Engineer: The target is a bacterial polymerase nucleotidyl transferase domain-containing protein.

Target sequence: MNKAIIDEAAAVLKSVLTDEFGDGIELTMFGSAVRGTYDRESDIDILVLLPFEPTTNIEETIFGIAFDIELKYNIVFGLIVYSGRFWNSELAATMPLHRNIEREGARI

Starting nanobody, numbered sequentially: QVQLVESGGGLVQPGGRLRLSCAASGFTGPIGLAQWYRQSPGTERELVAAISRGGYFIDYGDSVKGRFTISRDNAKTTVYLEMNSLKPEDTATYYCSAYHGTDEYWGRGTQVTVSS

Here is the predicted structure of the unmutated complex.
């Protein structure tokens, strides 16, 4: 699996989610895909921020869209879904994950 | 500048039907997630139905499943709620909402009254 395939799959995910939910969503790649330490078995880690509160049904829809792309590109996404409101809260700012993504995440 | 205007409300007998429309104007791009909410006096606003732009996501409140259908016409920038088998409990002000960027916009509402 190479960076070109990863970038294309991430761009398709961004495009489909933006088309469905609007341009208020944000996608940020993090983890091994950004650091260049991924291999064939690595997840492609992506933070998805929504302008509304994610319900279980909304999350399941997002995961279903991602699954179709995973099959097409033979990759596995590691999606984490939050609202932008939560992600920008003082509580979220204390999370190690938040600090890592703010330091090294790559906006898609 | 984004404006949502609901129409189609009115007085109807139990078992009747209505079709609500939510017309959007002033958008500089497509609306994404669109929703119908309702509220009766003395109660909290509740979700009735939601639909994403391409229809990958459609959801309904439990009390309306099987009776109401949300749809949209993206060319007309309009969202619909088909309401069948109406009950007195469906009496409420119905509001359309939608997201543009990170902001949520609301219409003024349209009254639906179901009474014998």
């Amino acid at each position: 699996m190479n960076k070109a395939i990863i970038d294309e799959a991430a761009a398709v995910l961004k495009s489909v989610l933006t088309d469905e939910f609007g341009d208020g969503i944000e996608l940020t790649m993090f983890g091994s895909a950004v650091r260049g330490t991924y291999d064939r078995e690595s997840d492609i880690d992506i933070l998805v921020l929504l302008p509304f509160e994610p319900t279980t049904n909304i999350e399941e829809t997002i995961f279903g869209i991602a699954f179709d792309i995973e099959l097409k590109y033979n990759i596995v996404f590691g999606l984490i879904v939050y609202s932008g409101r939560f992600w920008n809260s003082e509580l979220a700012a204390t999370m190690p994950l938040h600090r890592n993504i703010e330091r090294e995440g790559a906006r898609i | 500048q984004v404006q949502l205007v609901e129409s189609g409300g009115g007085l109807v007998q139990p078992g009747g039907r209505l079709r609500l429309s939510c017309a959007a104007s002033g958008f500089t791009g497509p609306i994404g997630l669109a929703q119908w909410y309702r509220q009766s006096p003395g109660t909290e606003r509740e979700l009735v139905a939601a639909i994403s732009r391409g229809g990958y996501f459609i959801d309904y409140g439990d009390s309306v499943k099987g009776r109401f259908t949300i749809s949209r016409d993206n060319a007309k920038t309009t969202v619909y709620l088909e309401m069948n088998s109406l009950k007195p409990e469906d009496t409420a002000t119905y509001y359309c909402s939608a997201y543009h960027g990170t902001d949520e916009y609301w219409g003024r509402g349209t009254q639906v009254t179901v009474s014998s």

Analyst: All structures and binding effects here are predictions, not measurements, and may be mistaken.

Engineer: What does D59R+G101Q do to the nanobody?

Analyst: Predicted binding is far weaker. Binder D59 in CDR2 hydrogen-bonds to target N57, while G101 in CDR3 only grazes the surface. The mutant has no reliable pose, so losing that bond is a possible cause, but neither mutation can be singled out.

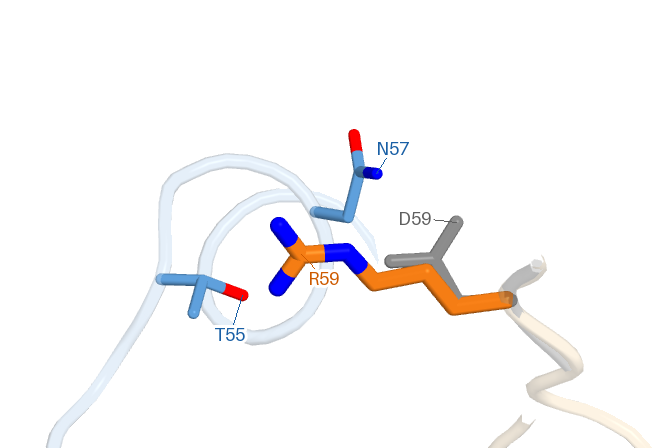
D59R is laid onto the earlier pose near target T55 and N57, with the old side chain gray, the new one orange and target residues blue. Each close-up shows one of several predicted models, with close polar atoms joined by dashes; the text follows the consensus of the predictions, so the two can differ.

Engineer: What about L33F+G54L?

Analyst: Computed binding drops sharply. In the starting design, L33 in CDR1 rests against target F21 and F52, and the backbone of binder G54 bonds to target E20. Both mutations add bulk, but without a trustworthy pose the cause stays open.

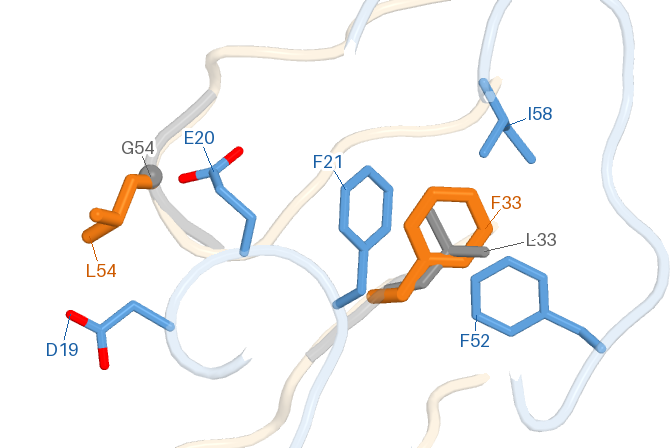
L33F+G54L is shown with target D19, E20, F21, F52 and I58.

Engineer: And Y56I, in CDR2?

Analyst: It is predicted to strengthen binding and becomes the current lead. Like tyrosine, isoleucine contacts target E20 and I65 and bonds to E20 through its backbone. A compact hydrophobic side chain may fit these helices better, though the unchanged contacts don't explain the gain.

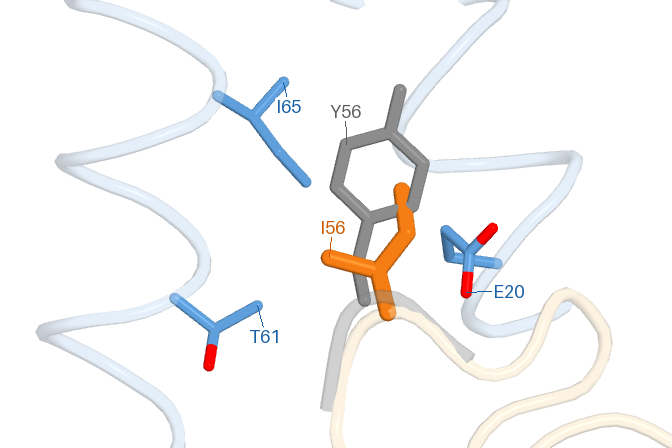
Y56I is shown with target E20, T61 and I65.

Engineer: How does G32Y+R53H fare on top of that?

Analyst: Predicted binding is about the same, so neither is kept. Tyrosine lies against target F21 and G22, which glycine hardly reaches. Histidine retains arginine's contacts with target E20 and adds a hydrogen bond to the backbone of target D19. Extra contacts need not improve a design.

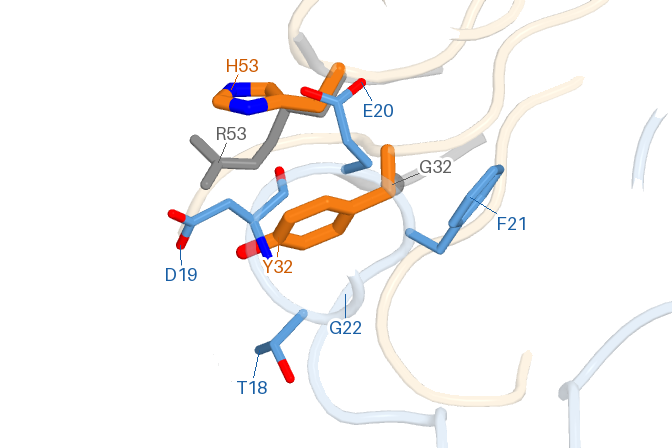
G32Y+R53H appears beside target T18, D19, E20, F21 and G22.

Engineer: What happens with L33D+G54V?

Analyst: The pair is predicted to weaken binding greatly, and the mutant cannot be placed with confidence. In the current lead, L33 touches target F52 and the G54 backbone bonds to target E20. A charge against an aromatic patch is plausibly costly, but valine's share is unknown.

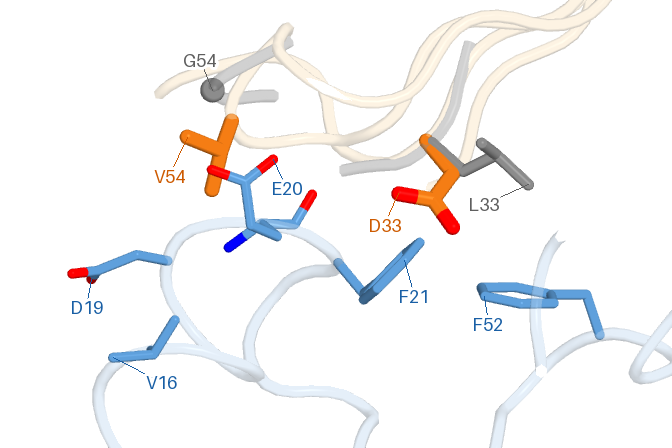
L33D+G54V is laid onto the earlier pose near target V16, D19, E20, F21 and F52.

Engineer: And G54R alone?

Analyst: Computed binding goes up, and the current lead now carries Y56I+G54R. Arginine keeps the backbone bond to target E20 and adds a salt bridge to target D19, so charge pairing probably helps. Backbone bonds also shift: binder G55 and I56 lose theirs to E20, binder R53 gains one, and binder G101 gains one to target D23. Position 54 evidently need not be glycine.

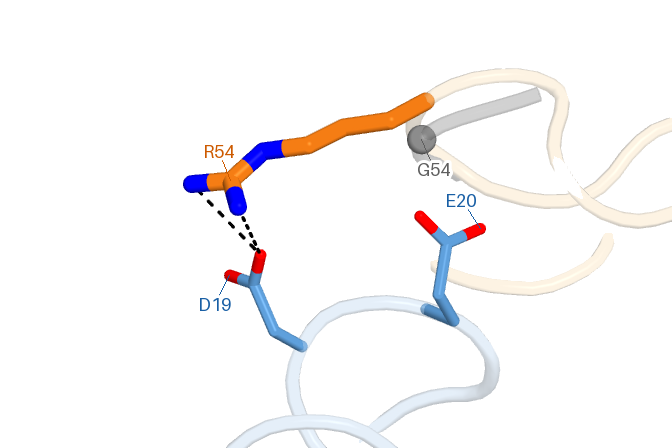
G54R is shown with target D19 and E20.

Engineer: What does S52Q do in the same loop?

Analyst: Predicted binding is much weaker. Binder S52 hydrogen-bonds to target E20 and nestles against it and target F21. No dependable pose emerges for glutamine, which may be too long for that space.

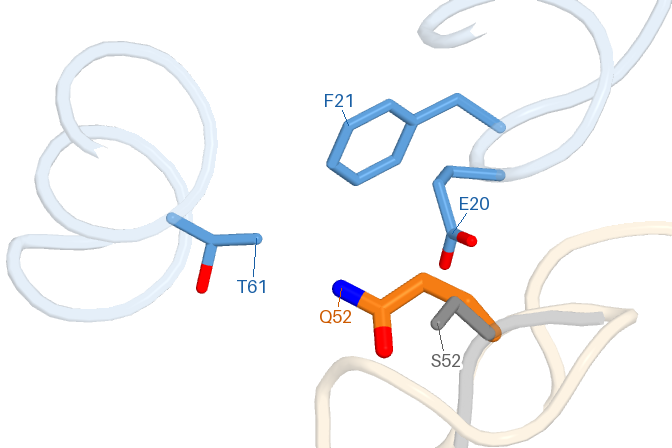
S52Q appears with target E20, F21 and T61.

Engineer: How about G32R, in CDR1?

Analyst: Computed binding falls steeply. Where glycine makes little contact, arginine forms a salt bridge with target D23, bonds to the target's T18 backbone and lies along its D19, F21 and G22. Binder G101 loses its bond to D23, but the contacts don't clearly explain so large a fall. Since tyrosine is tolerated here alongside R53H, size alone seems an unlikely cause.

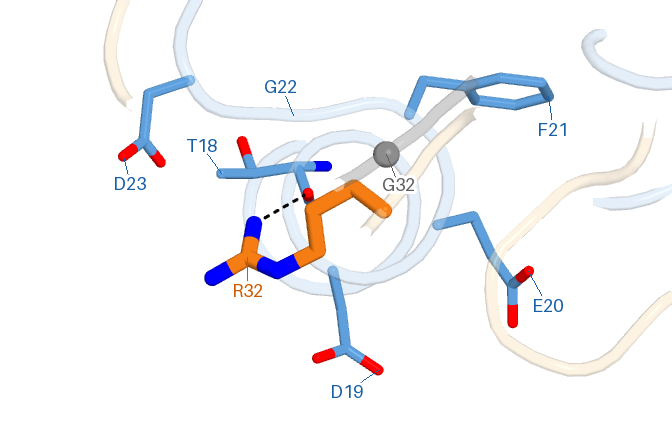
G32R is shown with target T18, D19, E20, F21, G22 and D23.

Engineer: What comes of D59S+Y99F?

Analyst: This mutant is predicted to bind far more weakly. Serine scarcely reaches target N57, losing aspartate's hydrogen bond, and binder R53 loses a backbone bond to target E20. In CDR3, phenylalanine keeps tyrosine's packing against target P51 and F52. That points toward D59S, though this pair alone can't settle it.

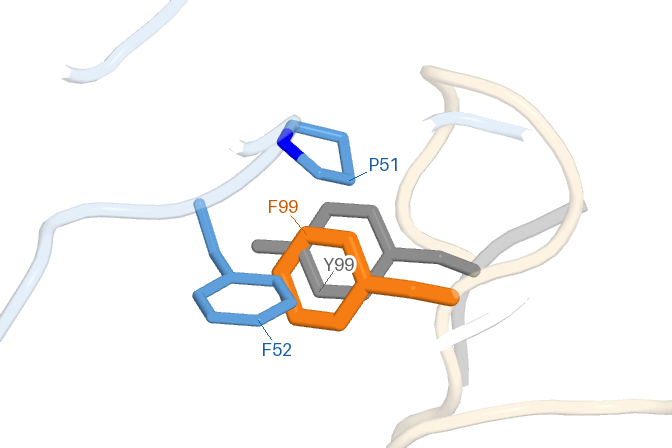
The Y99F mutation of the pair is shown with target P51 and F52.

Engineer: And Y99F by itself?

Analyst: Predicted binding is essentially unchanged, and tyrosine stays. The ring still meets target P51 and F52, so the hydroxyl looks dispensable, although binder I56 loses contact with target I65. This implicates D59S in the previous drop, probably through the lost bond to target N57.

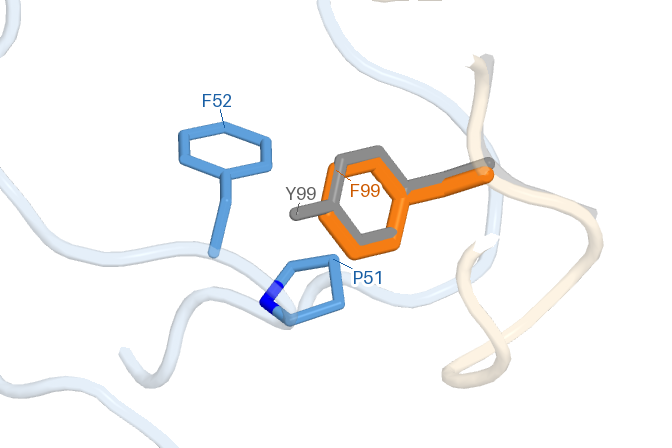
Y99F is shown with target P51 and F52.

Engineer: What about Y99V?

Analyst: Computed binding goes down. Valine still touches target P51 and F52, but binder T102 loses its contact with P51. A small branched side chain probably covers this patch less well than an aromatic ring.

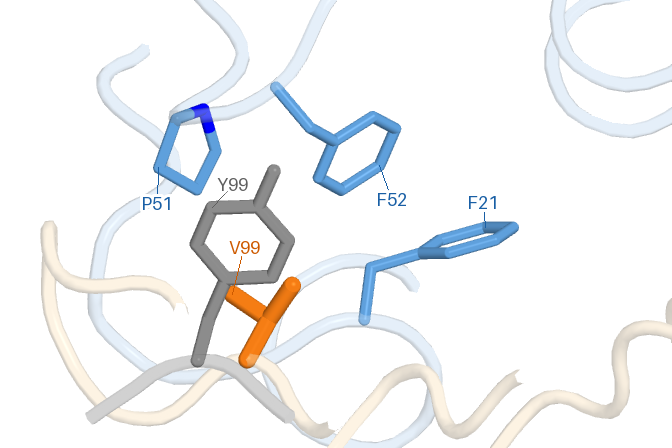
Y99V appears with target F21, P51 and F52.

Engineer: How does L33F+Y99H compare?

Analyst: Predicted binding is far weaker, with no credible pose. Binder L33 and Y99 both contact target F52, with leucine also reaching target F21 and tyrosine target P51. Extra bulk or a more polar ring could disturb this cluster. Both mutants containing L33F fare badly, but neither isolates it.

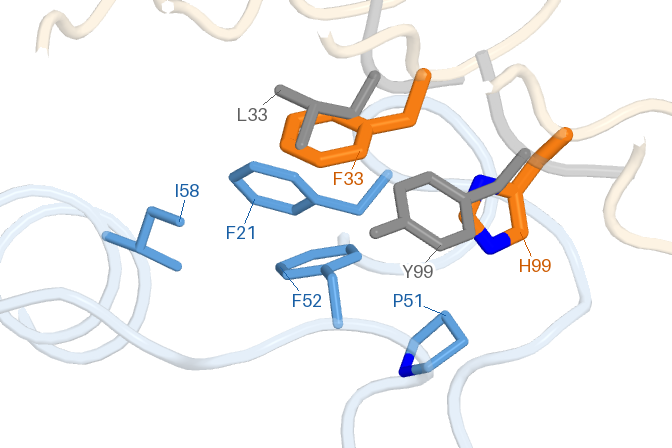
L33F+Y99H is shown with target F21, P51, F52 and I58.

Engineer: What does S52G+R53G do?

Analyst: It is predicted to strengthen binding, and both mutations join the current lead. Serine's hydrogen bond to target E20 and arginine's salt bridge to target D19 disappear, while position 53 keeps its backbone bonds to E20. Binder L33 gains a backbone bond to E20 but leaves target F21, and binder R54 settles against target V16 and D19. Removing side chains may let the loop seat more closely.

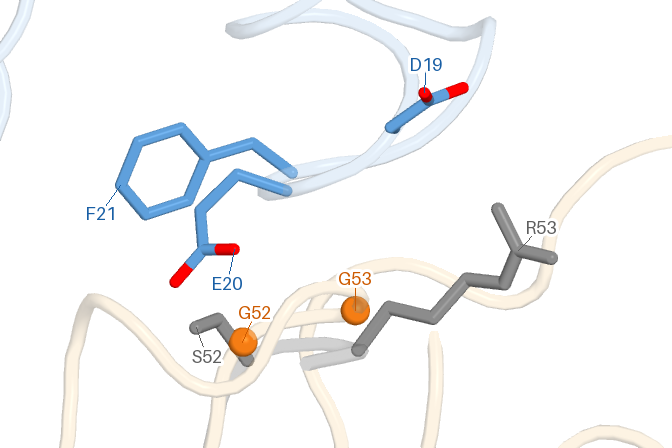
S52G+R53G is shown with target D19, E20 and F21.

Engineer: And T102L, in CDR3?

Analyst: Computed binding holds about level, so threonine stays. Leucine keeps the contact with target P51 and adds one with target G24, apparently to little effect.

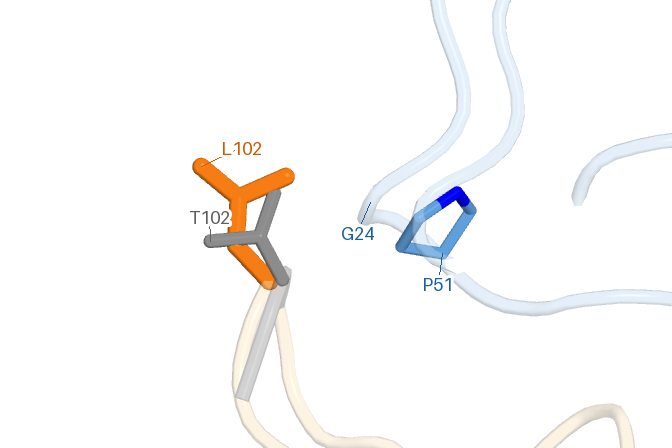
T102L appears with target G24 and P51.

Engineer: What about F57L, in CDR2?

Analyst: Predicted binding barely changes, and the current lead stands. Leucine loses phenylalanine's contact with target F21, but still meets target N57, I58 and T61 and keeps the backbone bond to target E20. A smaller hydrophobic side chain seems sufficient.

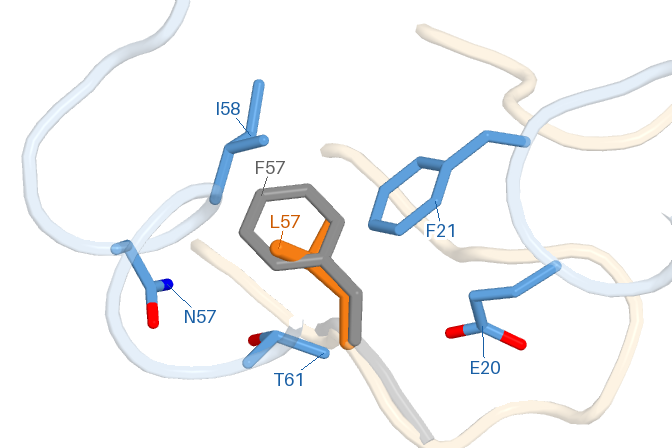
F57L is shown with target E20, F21, N57, I58 and T61.

Engineer: How does L33I fare?

Analyst: There is no appreciable change in computed binding, so leucine stays. Both isomers touch target F52 and bond to the backbone of target E20, suggesting that either shape fits.

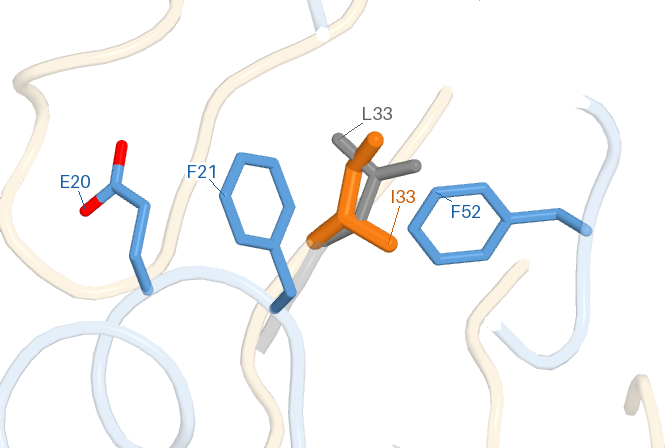
L33I appears with target E20, F21 and F52.

Engineer: And G53R, restoring that arginine?

Analyst: Predicted binding is about the same, so glycine stays. Arginine regains its salt bridge to target D19 and keeps the bond to the target's E20 backbone, while binder L33 and G55 lose their bonds to E20. These changes may offset each other. With either residue acceptable at 53, S52G probably accounts for the earlier pair's gain.

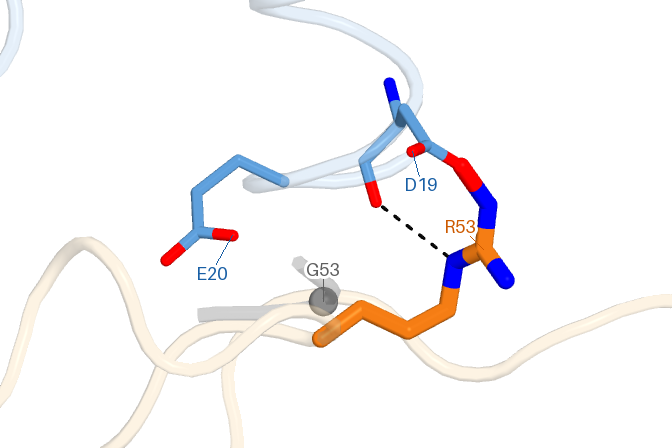
G53R is shown with target D19 and E20.

Engineer: Which design is best overall?

Analyst: It carries S52G+R53G+G54R+Y56I, with a confidently modelled interface and far stronger predicted binding than the start.

Final sequence: QVQLVESGGGLVQPGGRLRLSCAASGFTGPIGLAQWYRQSPGTERELVAAIGGRGIFIDYGDSVKGRFTISRDNAKTTVYLEMNSLKPEDTATYYCSAYHGTDEYWGRGTQVTVSS

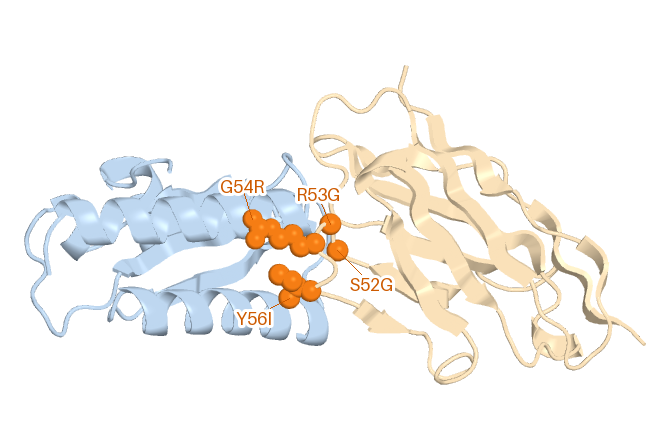
The whole final complex shows the target in pale blue and the binder in pale orange, with side chains that differ from the start as orange spheres.

Engineer: What does this target want from a binder?

Analyst: The predictions favor a CDR2 that surrounds target E20 with backbone hydrogen bonds from binder positions 53 to 57. They favor glycine at binder position 52, arginine at 54 to pair with target D19, isoleucine at 56 against target T61 and I65, and aspartate at 59 for target N57. Hydrophobic packing completes the interface: leucine or isoleucine at binder 33, phenylalanine or leucine at 57, and tyrosine or phenylalanine at 99, over target P51 and F52. Binder positions 53 and 102 allow some latitude.

They disfavor glutamine at binder 52, arginine at 32, valine at 99 and probably replacing D59. Aspartate and phenylalanine at 33 are suspect too, though that evidence comes only from paired mutations.